Reading a nanobody interface on a phage tail fiber protein, one variant at a time

The target is the tail fiber component of prophage CP-933T from Escherichia coli, possibly a single domain of it. The binder is a nanobody of 120 residues. Both are numbered sequentially along the chains shown here, so the binder numbers are not a standard antibody scheme.

Target sequence: MGQFGDSIQRTQGAIKNLERQARSFERARDAVSKADAGIVKARRQLNALNQLQRTGTVLSEKQQKLMQQLSTRLNA
Starting binder sequence: EVQLVESGGGLVQAGGSLRLSCAASGFTFSEHSMTWYRQAPGKEREWVAAINDKGNTRYADSVKGRFTISRDNSKNTVYLQMNSLKPEDTAVYYCNVNELKDTGEINSYWGQGTQVTVSS

Modelled complex:
Amino acid sequence: MGQFGDSIQRTQGAIKNLERQARSFERARDAVSKADAGIVKARRQLNALNQLQRTGTVLSEKQQKLMQQLSTRLNA
Amino acid sequence: EVQLVESGGGLVQAGGSLRLSCAASGFTFSEHSMTWYRQAPGKEREWVAAINDKGNTRYADSVKGRFTISRDNSKNTVYLQMNSLKPEDTAVYYCNVNELKDTGEINSYWGQGTQVTVSS
């Protein structure tokens, strides 16, 4: 239980740090951040699904498939 | 617009039974998971039971063996059959559905609640 909370917190902190660095580089060139945005979106969706599951809900079939797809994508 | 309307609450003696209903509209009911929560005076809202689109269920330990969640997709309705009621089950019972948006945001929708009072 504690290890899950620590992992989520470190991930959120890393995303916030990346956002600060991206702002500092924004004046130079903006074009390379598209892949990072895709990863951030996928991570946000996966975190939401994990949060739903932790509330005790039983995920729908579509949500279970999405969670599996996102987990595979983010491990690649 | 998502709407959830709970009904079936009331006053019942300990050991009795009640059946709660939650009529749903404004979304594709058959594709969504549904959840019951309850909130007693002075306490935090507590998860009770959940059912997904395939009929898989889960229950809080405090209600296992006494409560049964079910759904009827032809009536867009989820039910909570409550048997062997105890005074500790006294609470307002809420129906809930969560919608996961493409953005990763979760929209939660709640009914108005229905009061269940169990007298000793």

The site is a stretch of helix running from the target's Lys41 to Thr55, a short loop from Gly56 to Ser60, and the start of the next helix, from Glu61 to Gln64. The helices offer a mix of greasy and polar side chains, while the loop also exposes backbone that a binder can hydrogen-bond to.

In the starting design, the first two binding loops (CDR1 and CDR2) cover the target's loop. In CDR1, binder Glu31 forms a salt bridge with target Lys62, and the side chain of binder Ser33 hydrogen-bonds to the backbone of target Val58 and Ser60. In CDR2, binder Ala50 rests on target Thr57, Asn52 hydrogen-bonds to the backbone of Leu59, and Asp53 does the same at Glu61, although the two acids carry like charges. Binder Arg58 lies against target Val58. The third loop, CDR3, reaches the first helix: binder Asn98 meets target Leu52, Leu100 meets Leu49, and Ile106 sits against Ala48 and Leu52.

All the structures and outcomes below are computed, with a model's interface score standing in for any laboratory measurement. Each variant is compared with the working design, meaning the best one so far.

The first variant carries Gly104Pro, in CDR3. It is predicted to bind more weakly, so the starting design remains the working design. Gly104 only grazes target Arg44, Gln45 and Ala48, and the model gives no reliable placement for the proline. One plausible reason is that proline stiffens a stretch of loop where glycine is flexible.

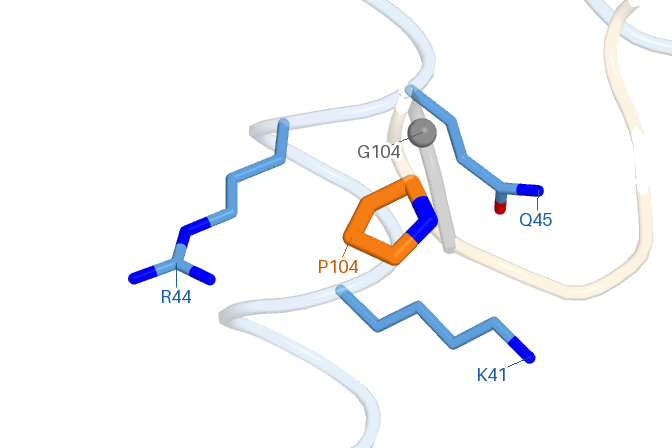
Gly104Pro in close-up, with the old side chain in gray, the new one in orange and target residues Lys41, Arg44 and Gln45 in blue. Here and below, any dashes link polar atoms that lie close in one sampled model; some don't hold up in repeat predictions, and the text doesn't count them.

Asn52Leu changes a CDR2 residue facing the target's loop. The modelled interface deteriorates badly, and the mutation is dropped. Asn52 lies against target Val58 while its side chain hydrogen-bonds to the backbone of Leu59. Leucine's placement is uncertain, but its side chain cannot form hydrogen bonds, which probably contributes to the loss.

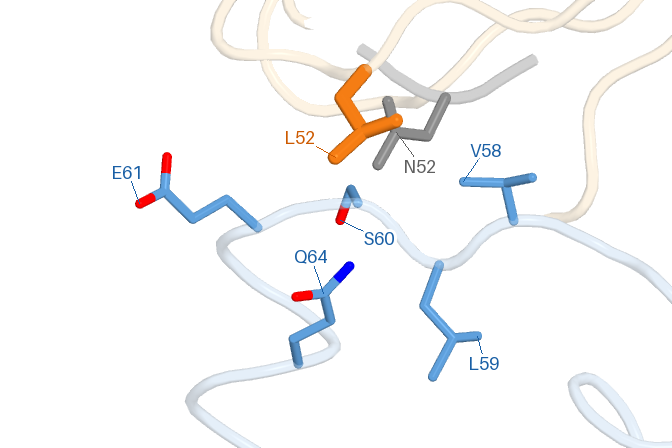
Asn52Leu in close-up, with target residues Val58, Leu59, Ser60, Glu61 and Gln64.

Ser33Thr/Arg58Gly/Gly104Asn touches all three binding loops. There is a large predicted loss, and the working design stays as it was. None of the three new residues is placed with confidence. At stake are Ser33's hydrogen bonds to the target's loop and Arg58's contact with target Val58. Glycine has no side chain to replace the arginine, but the three changes cannot be judged separately.

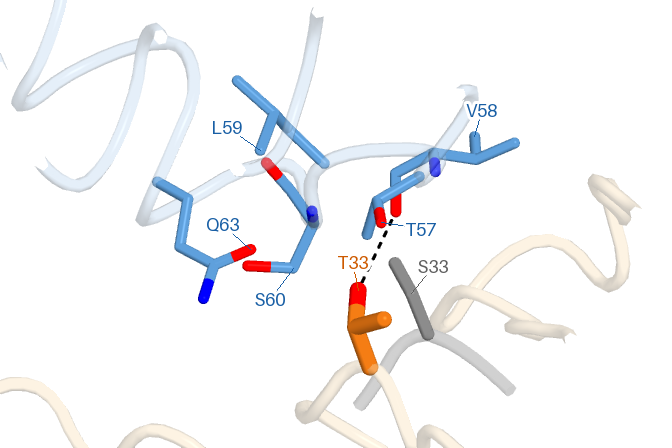
Ser33Thr in close-up, with target residues Thr57, Val58, Leu59, Ser60 and Gln63.

Asn56Leu/Asn98His/Leu100Val combines one CDR2 mutation with two in CDR3. Predicted binding is about level with the working design, which is kept. Leu56 now lies against target Val58, which Asn56 only brushed. His98 stays on target Leu52 and Val100 on Leu49. The extra greasy contact brings no visible benefit, though an effect from one mutation could be hiding another.

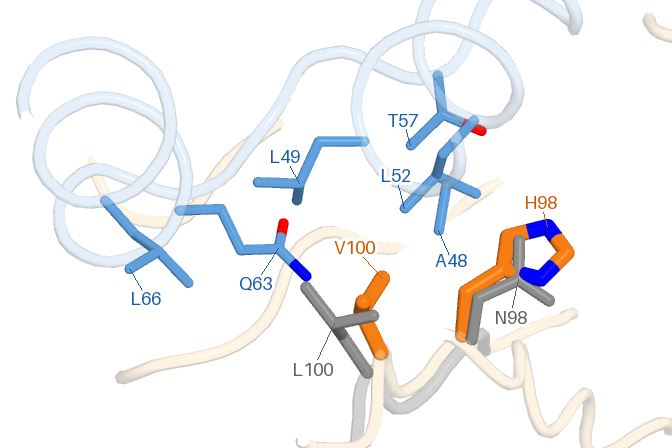
Leu100Val and Asn98His in close-up, with target residues including Ala48, Leu49, Leu52 and Thr57.

Asn56Ala/Lys101Ser/Ser108Thr has essentially no predicted effect, and it is not carried forward. Ala56 brushes target Val58 just as asparagine did, Ser101 lightly touches target Gln45, and residue 108 stays clear of the target. Binder Ile106 also picks up target Gln51. Such small shifts in contact fit a flat result.

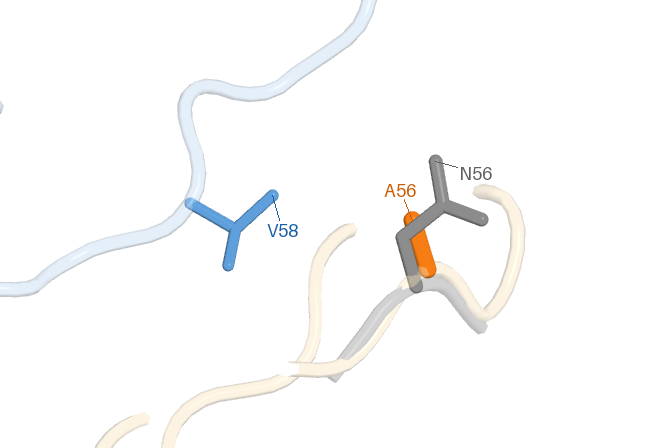
Asn56Ala in close-up, with target residue Val58.

Asp102Glu/Thr103Trp/Gly104Lys rebuilds three neighbors in CDR3. This variant is predicted to bind more weakly, and the working design stands. Trp103 gains broad contact with target Gln45, Leu49 and Leu66, where Thr103 only grazed Arg44. Against that, the hydrogen bond from residue 102's backbone to target Gln45 disappears, and residue 104 loses its light contacts. Placing a lysine near the target's basic Arg44 may also be unfavorable, but the trial cannot assign blame.

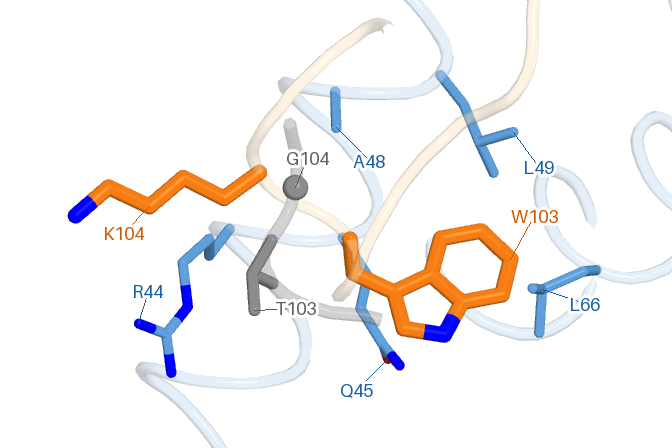
Thr103Trp and Gly104Lys in close-up, with the old binder laid onto the new pose and target residues Arg44, Gln45, Ala48, Leu49 and Leu66.

Ser33Tyr is a single mutation in CDR1. A large predicted loss follows, and Ser33 is retained. Serine's small side chain holds the backbone of target Val58 and Ser60, whereas the tyrosine has no dependable pose. Tyrosine also has a hydroxyl group, so its much greater size is the likelier problem.

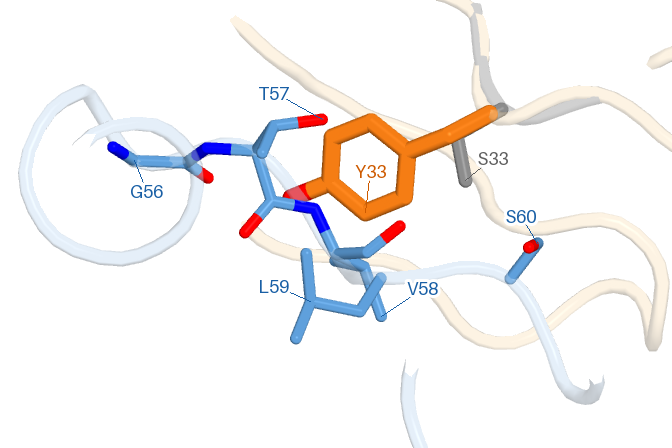
Ser33Tyr in close-up, with the variant laid onto the earlier design's pose and target residues Gly56 to Ser60.

Ala50Ser adds a single hydroxyl group in CDR2. The modelled interface improves, and this variant becomes the working design. Ala50 touched only target Thr57. Ser50 keeps that contact, reaches Val58 and hydrogen-bonds to Val58's backbone through its side chain. The likely reason is that serine adds polarity with very little bulk.

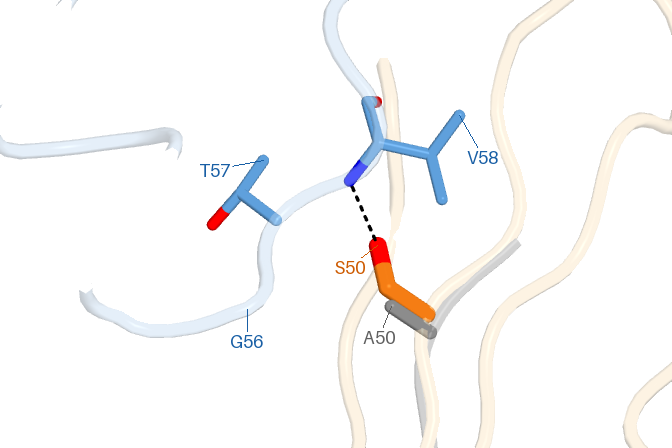
Ala50Ser in close-up, with target residues Gly56, Thr57 and Val58.

Leu100Val, made on the Ser50 background, trims a greasy CDR3 side chain. The prediction barely moves, and Leu100 stays in the working design. Leu100 lies against target Leu49. Val100 covers both Ala48 and Leu49, and binder Ile106 gains contact with target Gln51. Both side chains are greasy, which may be why either one serves.

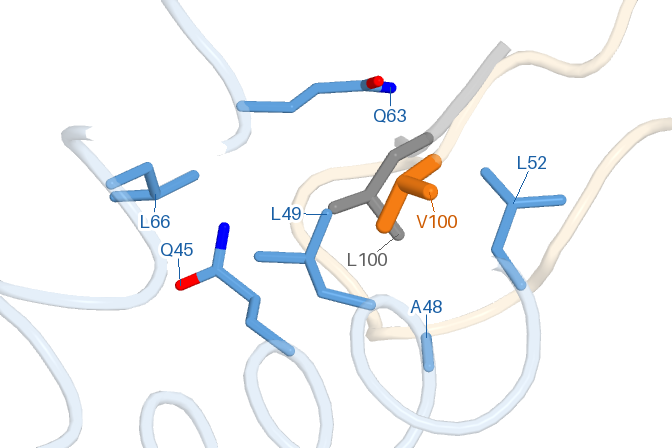
Leu100Val in close-up, with target residues including Gln45, Ala48, Leu49 and Leu52.

Leu100Val/Lys101Thr/Asp102Glu places the same valine beside two further CDR3 mutations. It is predicted to bind more tightly and becomes the new working design. Val100 now touches target Ala48, Leu49 and Leu52, and Ile106 again reaches Gln51. Thr101 still only grazes target Gln45, and Glu102, like Asp102 before it, lightly touches Lys41 and Gln45. Since valine alone made no real difference, the gain seems to depend on Thr101, Glu102 or the combination; the contacts do not show which.

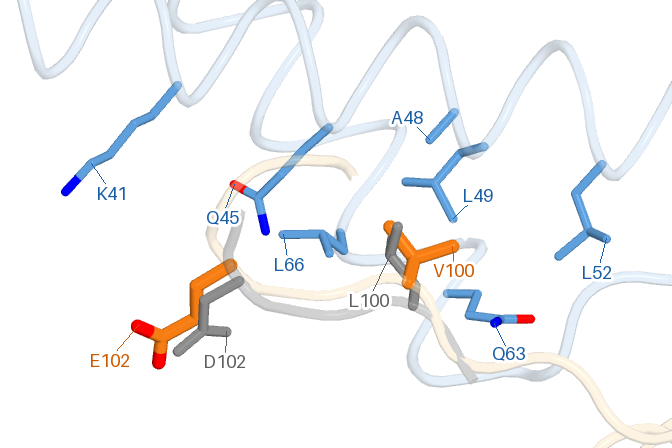
Leu100Val and Asp102Glu in close-up, with target residues including Lys41, Gln45, Ala48, Leu49 and Leu52.

Ser33Asn/Ser50Arg/Asp53Tyr alters three residues over the target's loop. The predicted loss is large, and all three mutations are set aside. Residues 33, 50 and 53 each held a hydrogen bond to the target's backbone, and none of the replacements has a trustworthy pose. All three are larger than what they replace, so crowding is a reasonable guess, with no way to divide the damage.

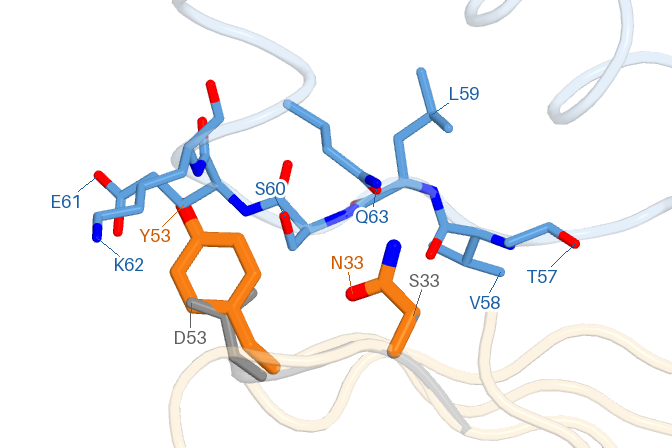
Asp53Tyr and Ser33Asn in close-up, with the variant laid onto the earlier design's pose and target residues Thr57 to Gln63.

Asp53Thr tests one of those CDR2 positions alone. The modelled interface deteriorates sharply, so Asp53 stays. Thr53 still rests on target Ser60, but the hydrogen bond to Glu61's backbone is gone. Removing the binder's acid also relieves its like-charge closeness to target Glu61, yet that does not rescue the variant. The lost hydrogen bond probably matters more.

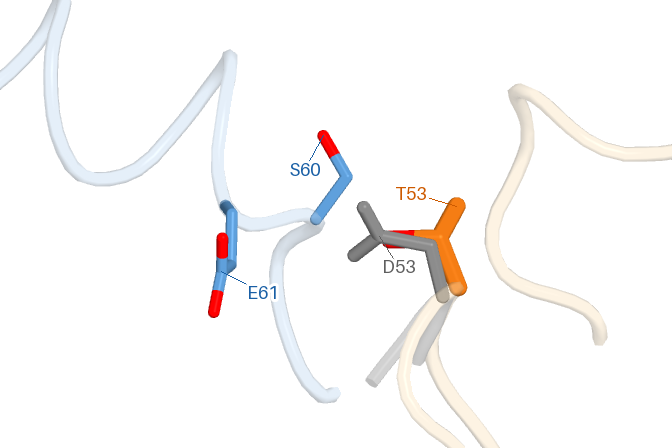
Asp53Thr in close-up, with target residues Ser60 and Glu61.

Ser33Val/Asp53Leu/Gly104Leu puts greasy side chains at three positions. It is predicted to bind far more weakly and is not adopted. The model cannot place any of them reliably. Neither valine nor leucine has a side chain able to replace the hydrogen bonds of Ser33 and Asp53, a likely part of the loss, while Leu104's share remains unknown.

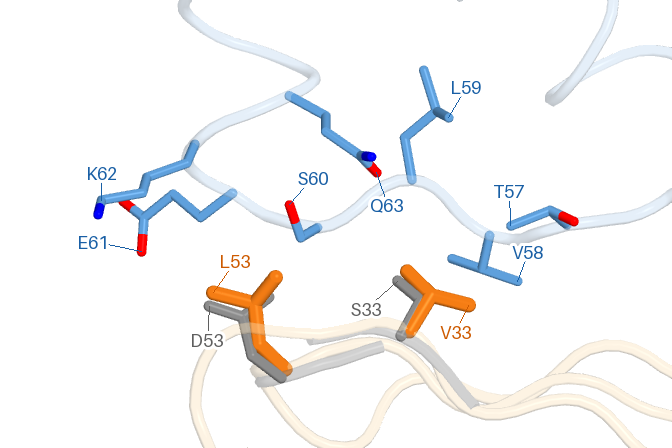
Ser33Val and Asp53Leu in close-up, with the variant laid onto the earlier design's pose and target residues Thr57 to Gln63.

Ser33Gln/Ser50Leu/Val100Pro spans all three binding loops. Again there is a large predicted loss, and the working design is unchanged. No replacement has a confident pose. The variant gives up two small serines that hydrogen-bond to the target's loop, and bulkier side chains may fit poorly there. Pro100 could be harmful too, but it is not tested separately.

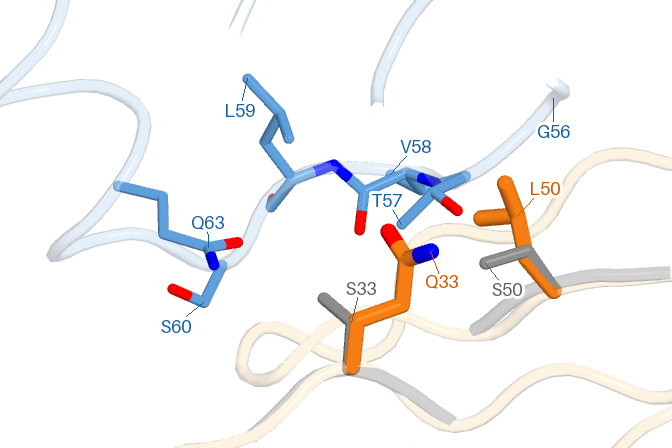
Ser33Gln and Ser50Leu in close-up, with the variant laid onto the earlier design's pose and target residues including Gly56 to Ser60.

Glu31Asp/Ser50Ala/Glu102Asp makes three conservative swaps. The result is a predicted loss, and the working design is kept. Asp31 no longer forms the salt bridge with target Lys62 and merely grazes Ser60, perhaps because its side chain is shorter. Ala50 loses the hydrogen bond to Val58's backbone, while Asp102 touches target Lys41 and Gln45 as lightly as glutamate did. The individual costs are not separable.

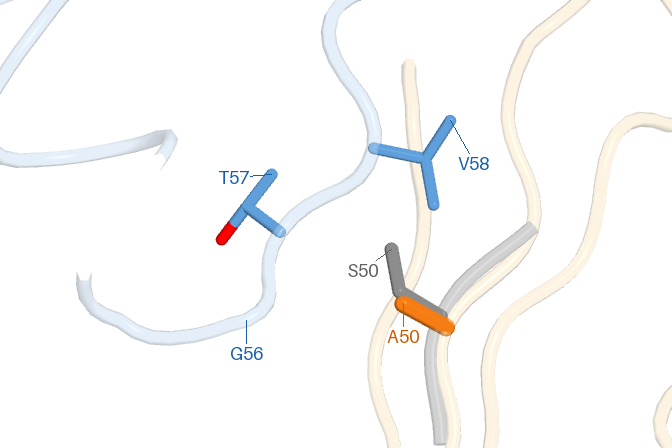
Ser50Ala in close-up, with target residues Gly56, Thr57 and Val58.

Asn56Ser is a single CDR2 mutation. Predicted binding holds steady, and Asn56 is retained. Both side chains merely brush target Val58, so there is little interaction to gain or lose.

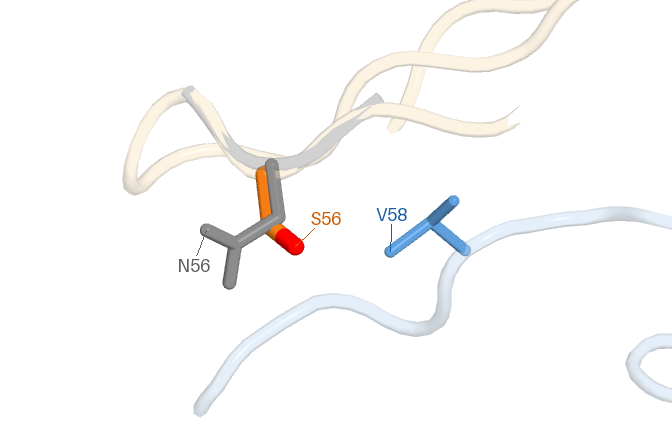
Asn56Ser in close-up, with target residue Val58.

Asn56Met offers a longer, greasier side chain at the same position. It too leaves the modelled interface about where it was, and the working design does not change. Met56 also makes only slight contact with target Val58, so its added size appears to find little to hold.

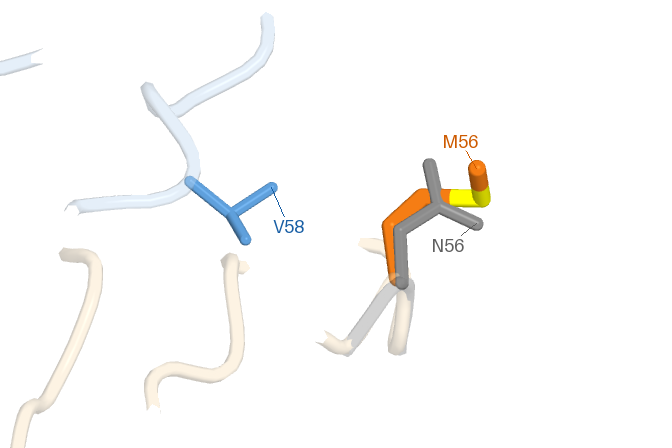
Asn56Met in close-up, with target residue Val58.

Ser50Ala/Val100Leu/Glu102Asp restores three starting residues while keeping Thr101. This variant is predicted to bind more weakly and is not carried forward. Ala50 loses the hydrogen bond to target Val58, and Leu100 touches only Leu49, where Val100 also covered Ala48 and Leu52. Residue 102's light contacts are unchanged. The lost hydrogen bond is a plausible contributor, but the three reversals come as a set.

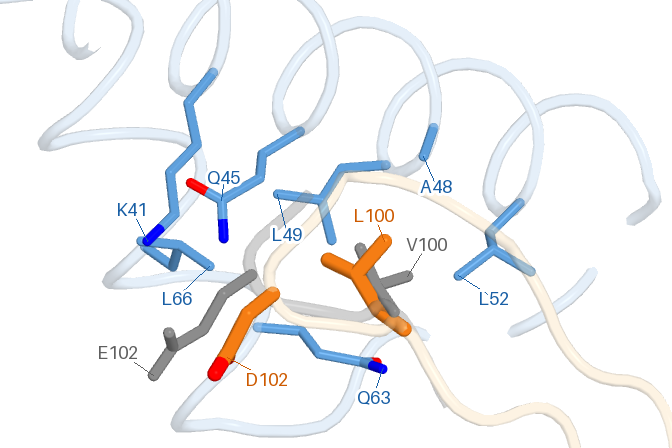
Val100Leu and Glu102Asp in close-up, with target residues including Lys41, Gln45, Ala48, Leu49 and Leu52.

The best design overall is therefore the starting nanobody with Ala50Ser/Leu100Val/Lys101Thr/Asp102Glu. It is predicted to bind far more tightly than the start, though the model is only moderately confident in its interface.

Final binder sequence: EVQLVESGGGLVQAGGSLRLSCAASGFTFSEHSMTWYRQAPGKEREWVASINDKGNTRYADSVKGRFTISRDNSKNTVYLQMNSLKPEDTAVYYCNVNEVTETGEINSYWGQGTQVTVSS

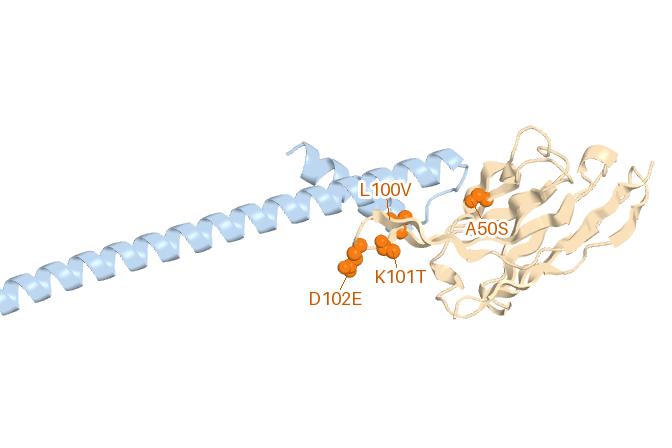
The whole final complex, with the target in pale blue, the binder in pale orange and the side chains that differ from the start as orange spheres.

What does this target want from a binder? Above all, the predictions favor small or polar side chains that hydrogen-bond to the exposed backbone of its loop, from Val58 to Glu61. At binder position 33 they favor serine: tyrosine alone is heavily penalized, and threonine, asparagine, valine and glutamine all appear in variants that fare just as badly, though always in company. At position 50, serine is better than alanine when tested alone, while arginine and leucine occur only in failing combinations. Asn52 and Asp53 also look important, since one single replacement at each, leucine and threonine respectively, brings a large predicted loss.

Against the first helix, around target Ala48, Leu49 and Leu52, position 100 calls for a modest greasy side chain. Valine and leucine are nearly interchangeable there when swapped alone, and proline appears only in a failing trio. Thr101 and Glu102 belong to a helpful combination, but their separate value is unproven. Glycine looks safest at 104: proline alone is unfavorable, and asparagine, lysine and leucine occur only in variants that lose ground. Keeping Glu31 opposite target Lys62 is sensible, though its salt bridge was never tested in isolation.

Position 56 is tolerant, with serine and methionine each changing little, so it is a poor place to look for affinity. The main things to avoid, as far as these predictions go, are bulk at position 33 and the loss of hydrogen-bonding side chains over the target's loop.